Scientist: How does an antibody grip a surface where acidic side chains lie among hydrophobic ones, with an arginine close by? Burying a charge costs water contacts that the binder has to repay. The target is a peptidase C39 domain-containing protein from an Acidobacteriota bacterium.

Its sequence is: MPKPPYFSQTYEFSCVPTCLKMVLAALDVEKSEAELRSLCDCDETGTSPSKAIKAAVECGLDAYQADIMFEELNDLVLQDTNPIVFIRVSEDTNYSHAIVVYKISKGKVFALDPEIGERELSMSSFVEIWSRGLIIIVEKKPH

The starting antibody Fv is: VH: EVQLVESGGGLVQPGGSLRLSCAASGFTFGRYTMSWVRQAPGKGPEWVANILNPDSPPHYVDSVKGRFTISRDNAKNSLYLQMNSLRAEDTAVYYCARRPIRGNYFDYWGQGTLVTVSS VL: DIQMTQSPSSLSASVGDRVTVTCRASEFDWGLVNWYQQKPGKAPKVLIYATDTLESGVPSRFSGSGSGTDFTLTISSLQPEDFATYYCQQSYNGIPTFGQGTKLEIK

This is the structural model for those sequences.
């Protein structure tokens, strides 16, 4: 699977719609961040996983959330699914930042962070900040 | 149809060992995380262990770490639990369960096999 | 330590009653709480996953709701076959935790 195209988030709170834009583009679905902010009901508090899933479904895709182990994430990345993952920004466990994981290789996690650009994290650093194993998967519908 | 059939339970003394097996059929076994979930008499279920791939690290509940080993043989569609240094509190019905990633629930369970740890 | 606390521990109700079982998670959940039914001598059977999604073949009288730390299973019109124990389940870092159960007895 090709690496998704990178897009920077327009607003401090728009990481989720921007991650959706990147993942959708890798699935040949072109949407602007502004369209995705609207579909997600994104506001200054951000976007919940359930609203992100609804937005993806409204774009004609299948989507779901899950709480998984690292080896399950690794398996999904090997299947070229480009998972959206949530990481802790601070000690506040209710606040999370969304990034797209597109590759895991040689103990490194490679991600597109809509706030700061491309990131490369050691596996231990990633697991430390990965908010409770939460992911969103977006994929093409069967048929 | 999805089928999960556990075997290998029985009566064992504290400090003893047992090996549980689960025969799976009716689905692509290698595509699913497989789990052991146990249920002590009169109690709710307790997850024991997960395994996705034969070569990747499995996960265990703290109370069994160092004593139990989960493994799988995808060529034989089989899941295993090696239980060493058994204790009375390990007494339970042990279920083999399948876990799809979507929703993180156990969609199919076997009938269970009883393990009794008693002097 | 992740805990799922169910209430009530048991309850009695009549056929036709609306029944509600609650589950409180010790850790915030993004809507991935699951509900299982277990009848005596049988393995648990999933009824609802991801808070409110009915598993295939489950009667529509079952429904789920909730957010954050508080989740609810509702049976809108209790039937005789609904006599069972009900469990909620959350995952945290891919590790599942079950509630202690609610035993439903039919008067």
């Amino acid at each position: 699977m090709p690496k998704p195209p990178y897009f920077s988030q327009t607003y401090e709170f728009s990481c989720v719609p921007t991650c959706l834009k990147m993942v959708l583009a890798a699935l040949d679905v072109e949407k602007s961040e502004a369209e995705l902010r609207s579909l997600c009901d994104c506001d200054e508090t951000g976007t919940s996983p359930s609203k992100a899933i609804k937005a993806a479904v409204e774009c004609g895709l299948d989507a779901y959330q899950a709480d998984i182990m690292f080896e399950e994430l690794n398996d999904l990345v090997l299947q070229d699914t480009n998972p959206i993952v949530f990481i802790r920004v601070s000690e506040d466990t209710n606040y999370s930042h969304a990034i797209v994981v597109y590759k895991i290789s040689k103990g490194k996690v490679f991600a597109l962070d809509p706030e700061i650009g491309e990131r490369e994290l050691s596996m231990s650093s990633f697991v430390e900040i990965w908010s409770r194993g939460l992911i969103i998967i977006v994929e093409k519908k069967p048929h | 149809e999805v089928q999960l059939v556990e075997s290998g339970g029985g009566l064992v003394q504290p400090g003893g060992s047992l090996r549980l097996s689960c025969a799976a059929s009716g689905f692509t076994f290698g595509r699913y995380t497989m789990s052991w979930v146990r249920q002590a008499p009169g109690k709710g279920p307790e997850w024991v262990a997960n395994i996705l791939n034969p070569d990747s690290p499995p996960h265990y509940v703290d109370s069994v770490k160092g004593r139990f080993t989960i493994s799988r043989d995808n060529a034989k569609n089989s899941l295993y639990l090696q239980m060493n240094s058994l204790r009375a509190e390990d007494t339970a019905v042990y279920y083999c369960a399948r876990r799809p990633i979507r929703g993180n629930y156990f969609d199919y369970w076997g009938q269970g096999t009883l393990v009794t740890v008693s002097s | 330590d992740i805990q799922m606390t169910q209430s009530p521990s048991s309850l009695s109700a009549s056929v036709g009653d609306r029944v509600t079982v609650t589950c409180r998670a010790s850790e915030f959940d993004w809507g991935l709480v699951n509900w299982y039914q277990q009848k005596p001598g049988k393995a648990p059977k999933v009824l609802i996953y991801a808070t409110d999604t009915l598993e295939s073949g489950v009667p529509s009288r079952f429904s789920g709701s909730g957010s954050g730390t508080d989740f609810t299973l509702t049976i809108s019109s209790l039937q005789p076959e609904d006599f069972a124990t009900y469990y909620c389940q959350q995952s945290y870092n891919g590790i599942p935790t079950f509630g202690q159960g609610t035993k439903l007895e039919i008067k």

Colleague: The site spans strands carrying D62 to D67, a helix with E71, E72 and D75, and a loop holding R132. Target residues go unprefixed, while H: and L: mark the antibody's heavy and light chains, each numbered sequentially. All structures and binding effects here are computed, not measured.

Scientist: What do L:G31S and L:L32P do together in CDR-L1?

Colleague: Their predicted effect is negative. Serine adds a hydrogen bond to D67, but where leucine lies against Q65, A66 and D67, proline keeps only Q65. The backbone bond from L:F28 to R132 also goes. Proline may distort the loop, though the mutations aren't tested separately.

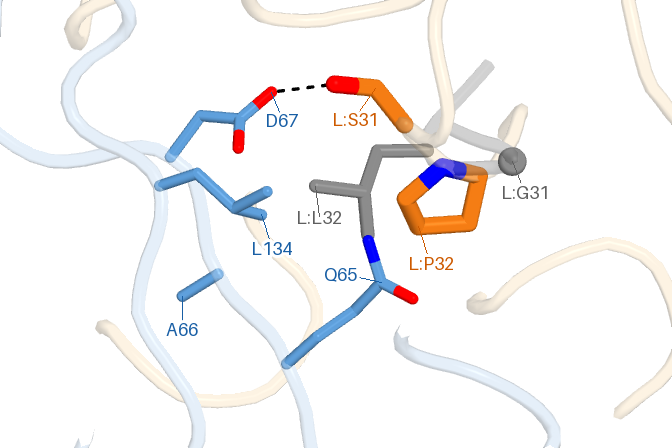
L:G31S and L:L32P near Q65, A66, D67 and L134, with old side chains gray, new ones orange and target residues blue. Only one of the repeated predictions is pictured each time, with dashes for its possible hydrogen bonds; the text follows the consensus of the predictions, so the two can differ.

Scientist: And H:L52F, in CDR-H2?

Colleague: It scores level with the parent sequence, meaning the best design so far, and isn't kept. Phenylalanine covers E71, E72 and D75 just as leucine does. Either can presumably rest against the nonpolar stems of these acids.

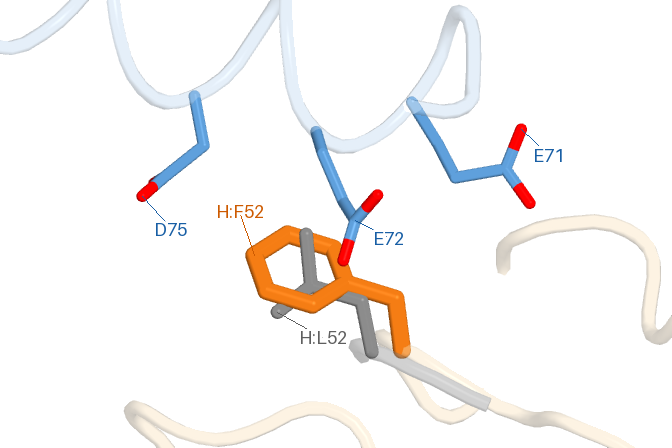
H:L52F beside E71, E72 and D75.

Scientist: What about L:S91N, in CDR-L3?

Colleague: This variant scores above the parent sequence and replaces it. Both residues touch D67 and hydrogen-bond to R132 through their own backbone, so the contacts don't explain the gain.

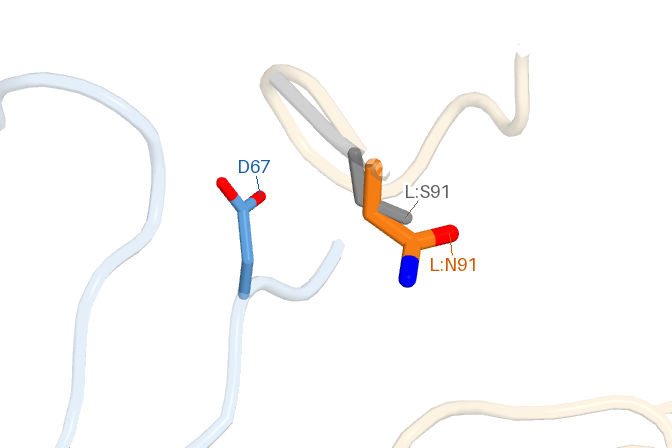
L:S91N beside D67.

Scientist: Next door, how does L:Y92H fare?

Colleague: The predicted effect is neutral, so tyrosine stays. Histidine still leans on R132 and adds a hydrogen bond to it, while L:N93 loses its bond to the G133 backbone. The two changes may cancel.

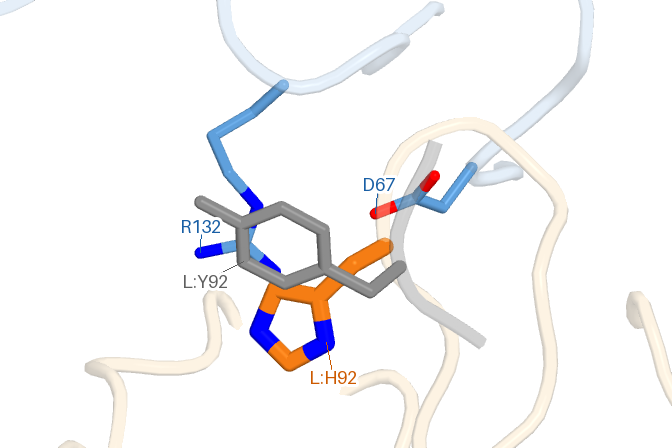
L:Y92H with D67 and R132.

Scientist: Suppose CDR-L1 takes L:D29T and L:W30D.

Colleague: The predicted effect is positive, and both mutations enter the parent sequence. At L:29, a salt bridge to R132 gives way to a hydrogen bond and close packing. At L:30, aspartate keeps tryptophan's P49 contact and backbone bond to Q65, but gives up L134. L:Q90 gains a hydrogen bond to R132, while several light-chain contacts with D67 disappear. A better fit around R132 may outweigh those losses, but neither mutation can take the credit alone.

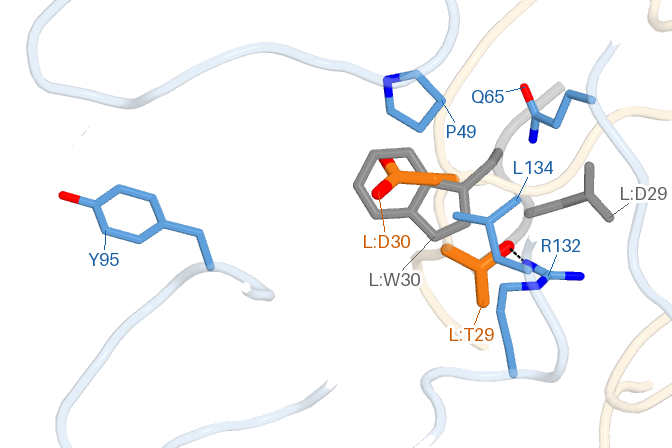
L:D29T and L:W30D among P49, Q65, Y95, R132 and L134.

Scientist: Does H:H59Y change anything in CDR-H2?

Colleague: Yes, it scores below the parent sequence. Both rings contact M69, but histidine hydrogen-bonds to E71, whereas tyrosine bonds to the F70 backbone. The H:I101 contact with I68 and the L:Q90 bond to R132 also go. The shorter ring seems better placed to serve the glutamate.

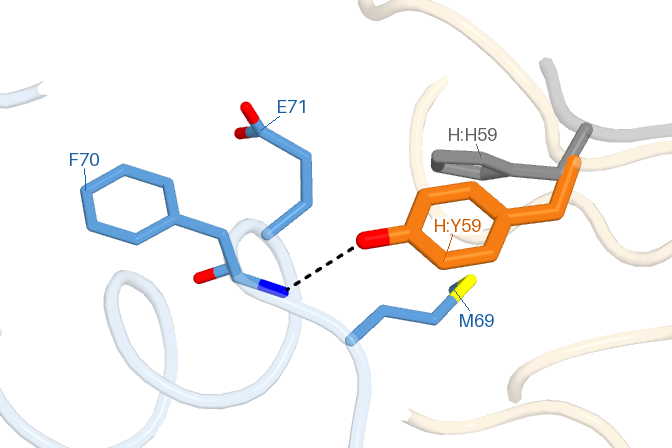
H:H59Y with M69, F70 and E71.

Scientist: How about L:D30H with L:G94L?

Colleague: The predicted effect is strongly negative. No reliable binding pose emerges, so there are no new contacts to read. In the parent sequence, L:D30 meets P49 and Q65, and L:G94 just grazes D67, I68 and M69. Leucine might crowd that stretch, but histidine could also contribute.

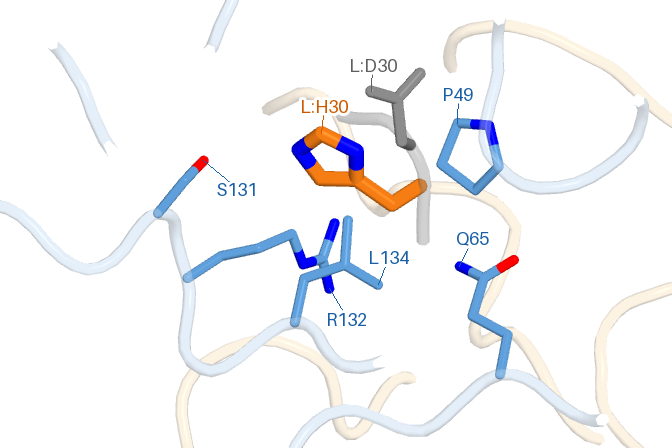
L:D30H, laid onto the earlier design's pose, near P49, Q65, S131, R132 and L134.

Scientist: What happens with H:S56G and H:N104D?

Colleague: That variant falls far below the parent sequence. Glycine loses serine's faint touch on E71. In CDR-H3, aspartate keeps asparagine's A66 contact and bond to the D67 backbone, yet neighboring H:I101 comes away from I68, E72 and L76. New light-chain contacts with D67 don't compensate. I suspect the added negative charge beside D67, though this pair can't establish that.

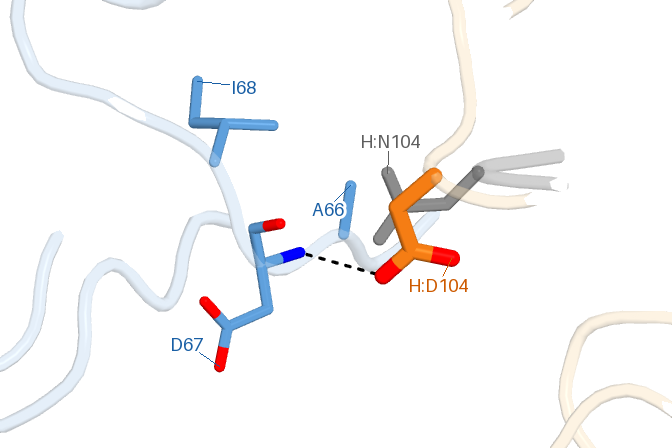
H:N104D beside A66, D67 and I68.

Scientist: And H:R99N together with L:G94R?

Colleague: Again the predicted effect is strongly negative, and the complex can't be placed with any certainty. Asparagine cannot reproduce the salt bridge from H:R99 to E72, and arginine puts a long side chain where L:G94 has none. Either could be responsible.

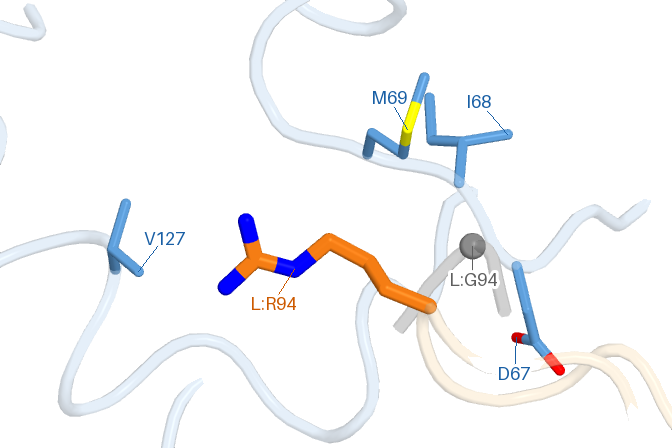
L:G94R, laid onto the earlier design's pose, near D67, I68, M69 and V127.

Scientist: What comes of L:Y92W and L:N93R in CDR-L3?

Colleague: They score about even with the parent sequence and aren't adopted. Tryptophan retains the R132 contact and reaches S131. Arginine preserves the backbone pairing with R132, but bonds to the backbone of S131 instead of G133. Meanwhile L:Q90 and L:N91 lose their bonds to R132, and the L:D30 backbone switches from Q65 to R132. This looks like a rearrangement without net gain.

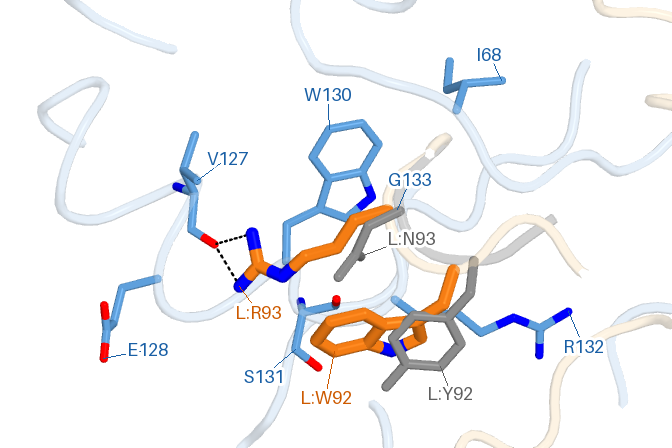
L:Y92W and L:N93R with I68, V127, E128 and the W130 to G133 stretch.

Scientist: Back in CDR-H2, what does H:L52N do?

Colleague: It scores far below the parent sequence. Asparagine hydrogen-bonds to D75 and the E71 backbone, but loses leucine's contact with E72. The links from L:Q90 and L:N91 to R132 go too. Since phenylalanine is tolerated, I infer that nonpolar coverage matters more here than hydrogen bonds, which water can already supply to exposed acids.

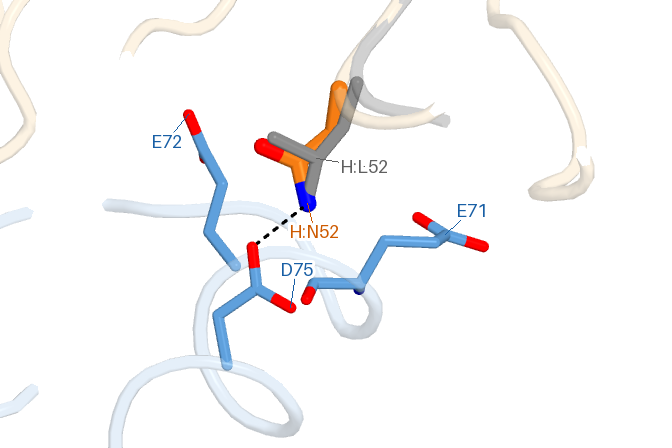
H:L52N beside E71, E72 and D75.

Scientist: What if H:S56G is paired with L:Y92V?

Colleague: The predicted effect is negligible, and the parent sequence stands. Glycine has no lasting target contact, and valine still rests against R132, although L:D30 and L:N93 lose their bonds to Q65 and G133. So L:92 apparently needn't be aromatic. Tolerance of H:S56G here also points to H:N104D as the likelier cause of that earlier drop.

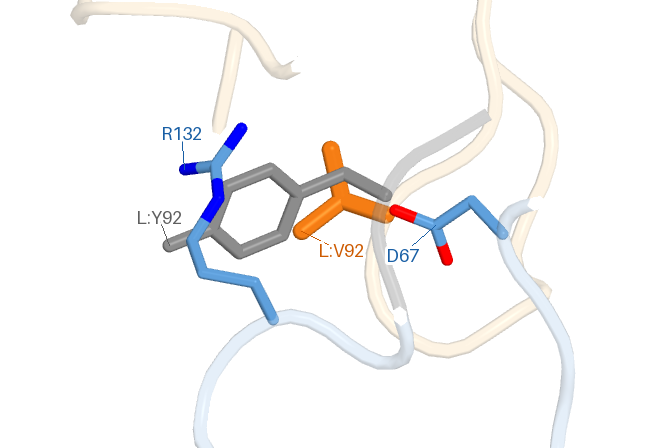
L:Y92V with D67 and R132.

Scientist: How does H:T33I turn out in CDR-H1?

Colleague: Its predicted effect is large and negative. Threonine hydrogen-bonds to E72, whereas isoleucine, also branched but without a hydroxyl, merely presses against it. That probably leaves a partly buried carboxylate short of a partner. H:N50 also loses M69, H:I101 loses I68, and H:R102 loses its salt bridge to D62.

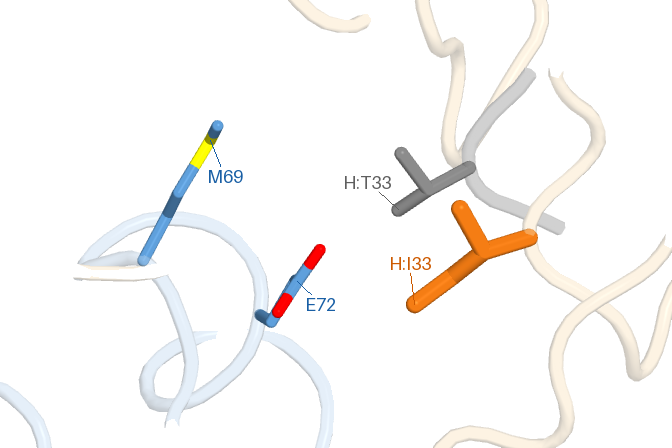
H:T33I near M69 and E72.

Scientist: And H:R102S, in CDR-H3?

Colleague: The variant lands well below the parent sequence, a large drop. Arginine forms salt bridges with D62 and E139 while lying against Y64. Serine keeps only the Y64 contact, which suggests that this acidic pair calls for a long, positively charged side chain.

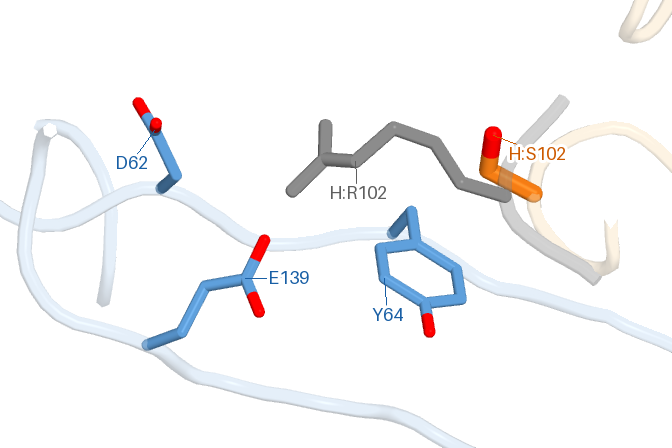
H:R102S with D62, Y64 and E139.

Scientist: What does the reversal L:N91S do in the current background?

Colleague: The predicted effect is sharply negative. Serine only brushes D67, and the backbone bond to R132 is gone, as are the L:Q90 bond to R132 and the H:R102 bridge to E139. Asparagine may help shape the loop, but that is tentative, since serine makes the same backbone bond in the starting design.

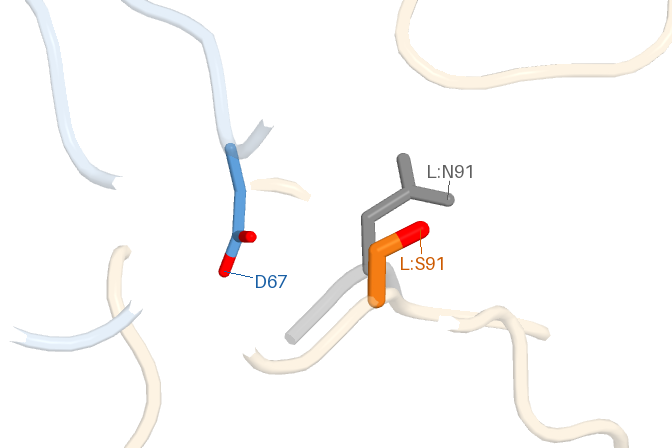
L:N91S beside D67.

Scientist: What about L:G94D on its own?

Colleague: It scores far below the parent sequence, with no dependable pose. Where glycine skims D67, I68 and M69, aspartate would bring bulk and a like charge toward D67. The variants carrying leucine or arginine here also lack a pose, so tight space or a backbone shape requiring glycine is a plausible common cause, although only aspartate is tested alone.

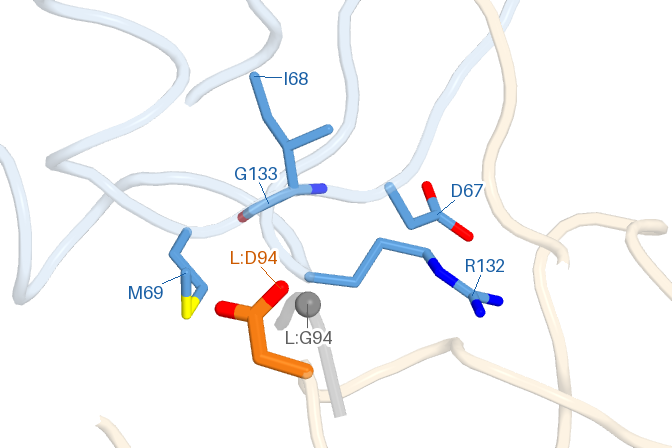
L:G94D, laid onto the earlier design's pose, near D67, I68, M69, R132 and G133.

Scientist: And L:D30W combined with L:N91S?

Colleague: Together they have a strongly negative predicted effect. Tryptophan regains L134 while keeping P49 and Q65, and serine touches D67 and retains the backbone bond to R132. L:N93 and L:G94 also gain bonds to D67, so these contacts don't account for the drop. L:N91S is very costly by itself, which leaves tryptophan's share unclear.

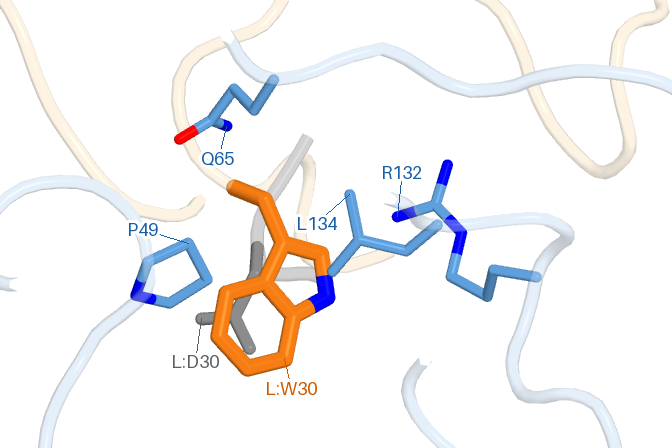
L:D30W among P49, Q65, R132 and L134.

Scientist: Which design comes out best overall?

Colleague: The one carrying L:S91N, L:D29T and L:W30D. It scores far above the start and has a confidently predicted interface, though whether it really binds is unknown.

Its sequence is: VH: EVQLVESGGGLVQPGGSLRLSCAASGFTFGRYTMSWVRQAPGKGPEWVANILNPDSPPHYVDSVKGRFTISRDNAKNSLYLQMNSLRAEDTAVYYCARRPIRGNYFDYWGQGTLVTVSS VL: DIQMTQSPSSLSASVGDRVTVTCRASEFTDGLVNWYQQKPGKAPKVLIYATDTLESGVPSRFSGSGSGTDFTLTISSLQPEDFATYYCQQNYNGIPTFGQGTKLEIK

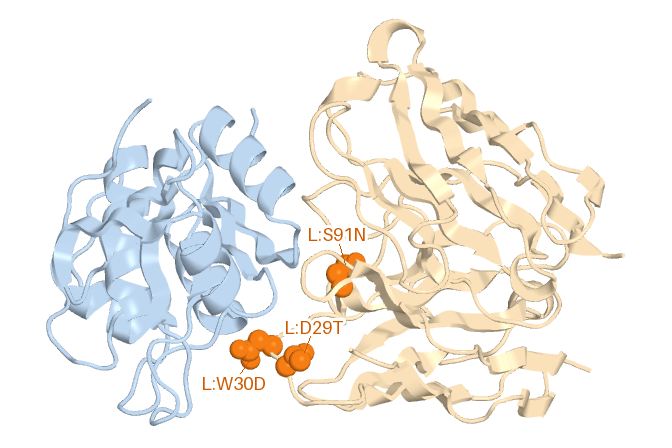
The whole final complex, with the target pale blue, the binder pale orange and side chains that differ from the start as orange spheres.

Scientist: So what does this target want from a binder?

Colleague: The predictions favor well-placed partners for its acids: arginine at H:102 for D62 and E139, threonine's hydroxyl at H:33 for E72, and histidine at H:59 for E71. H:R99 also pairs with E72, though its role isn't isolated. They favor a hydrophobic side chain at H:52, leucine or phenylalanine, while H:I101 covers I68, E72 and L76 in the best model.

On the light chain, they favor a largely uncharged polar network around R132, with asparagine at L:91 and with L:T29 and L:D30 taken as a pair. L:92 accepts varied side chains, and H:56 appears to matter little.

The predictions argue against replacing glycine at L:94, swapping H:52 for a small polar residue, or stripping the acids of their partners. Less certainly, they disfavor aspartate at H:104 and the serine-proline pair at L:31 and L:32. An extra hydrogen bond is not enough in itself, since several variants gain one and still score below the parent sequence.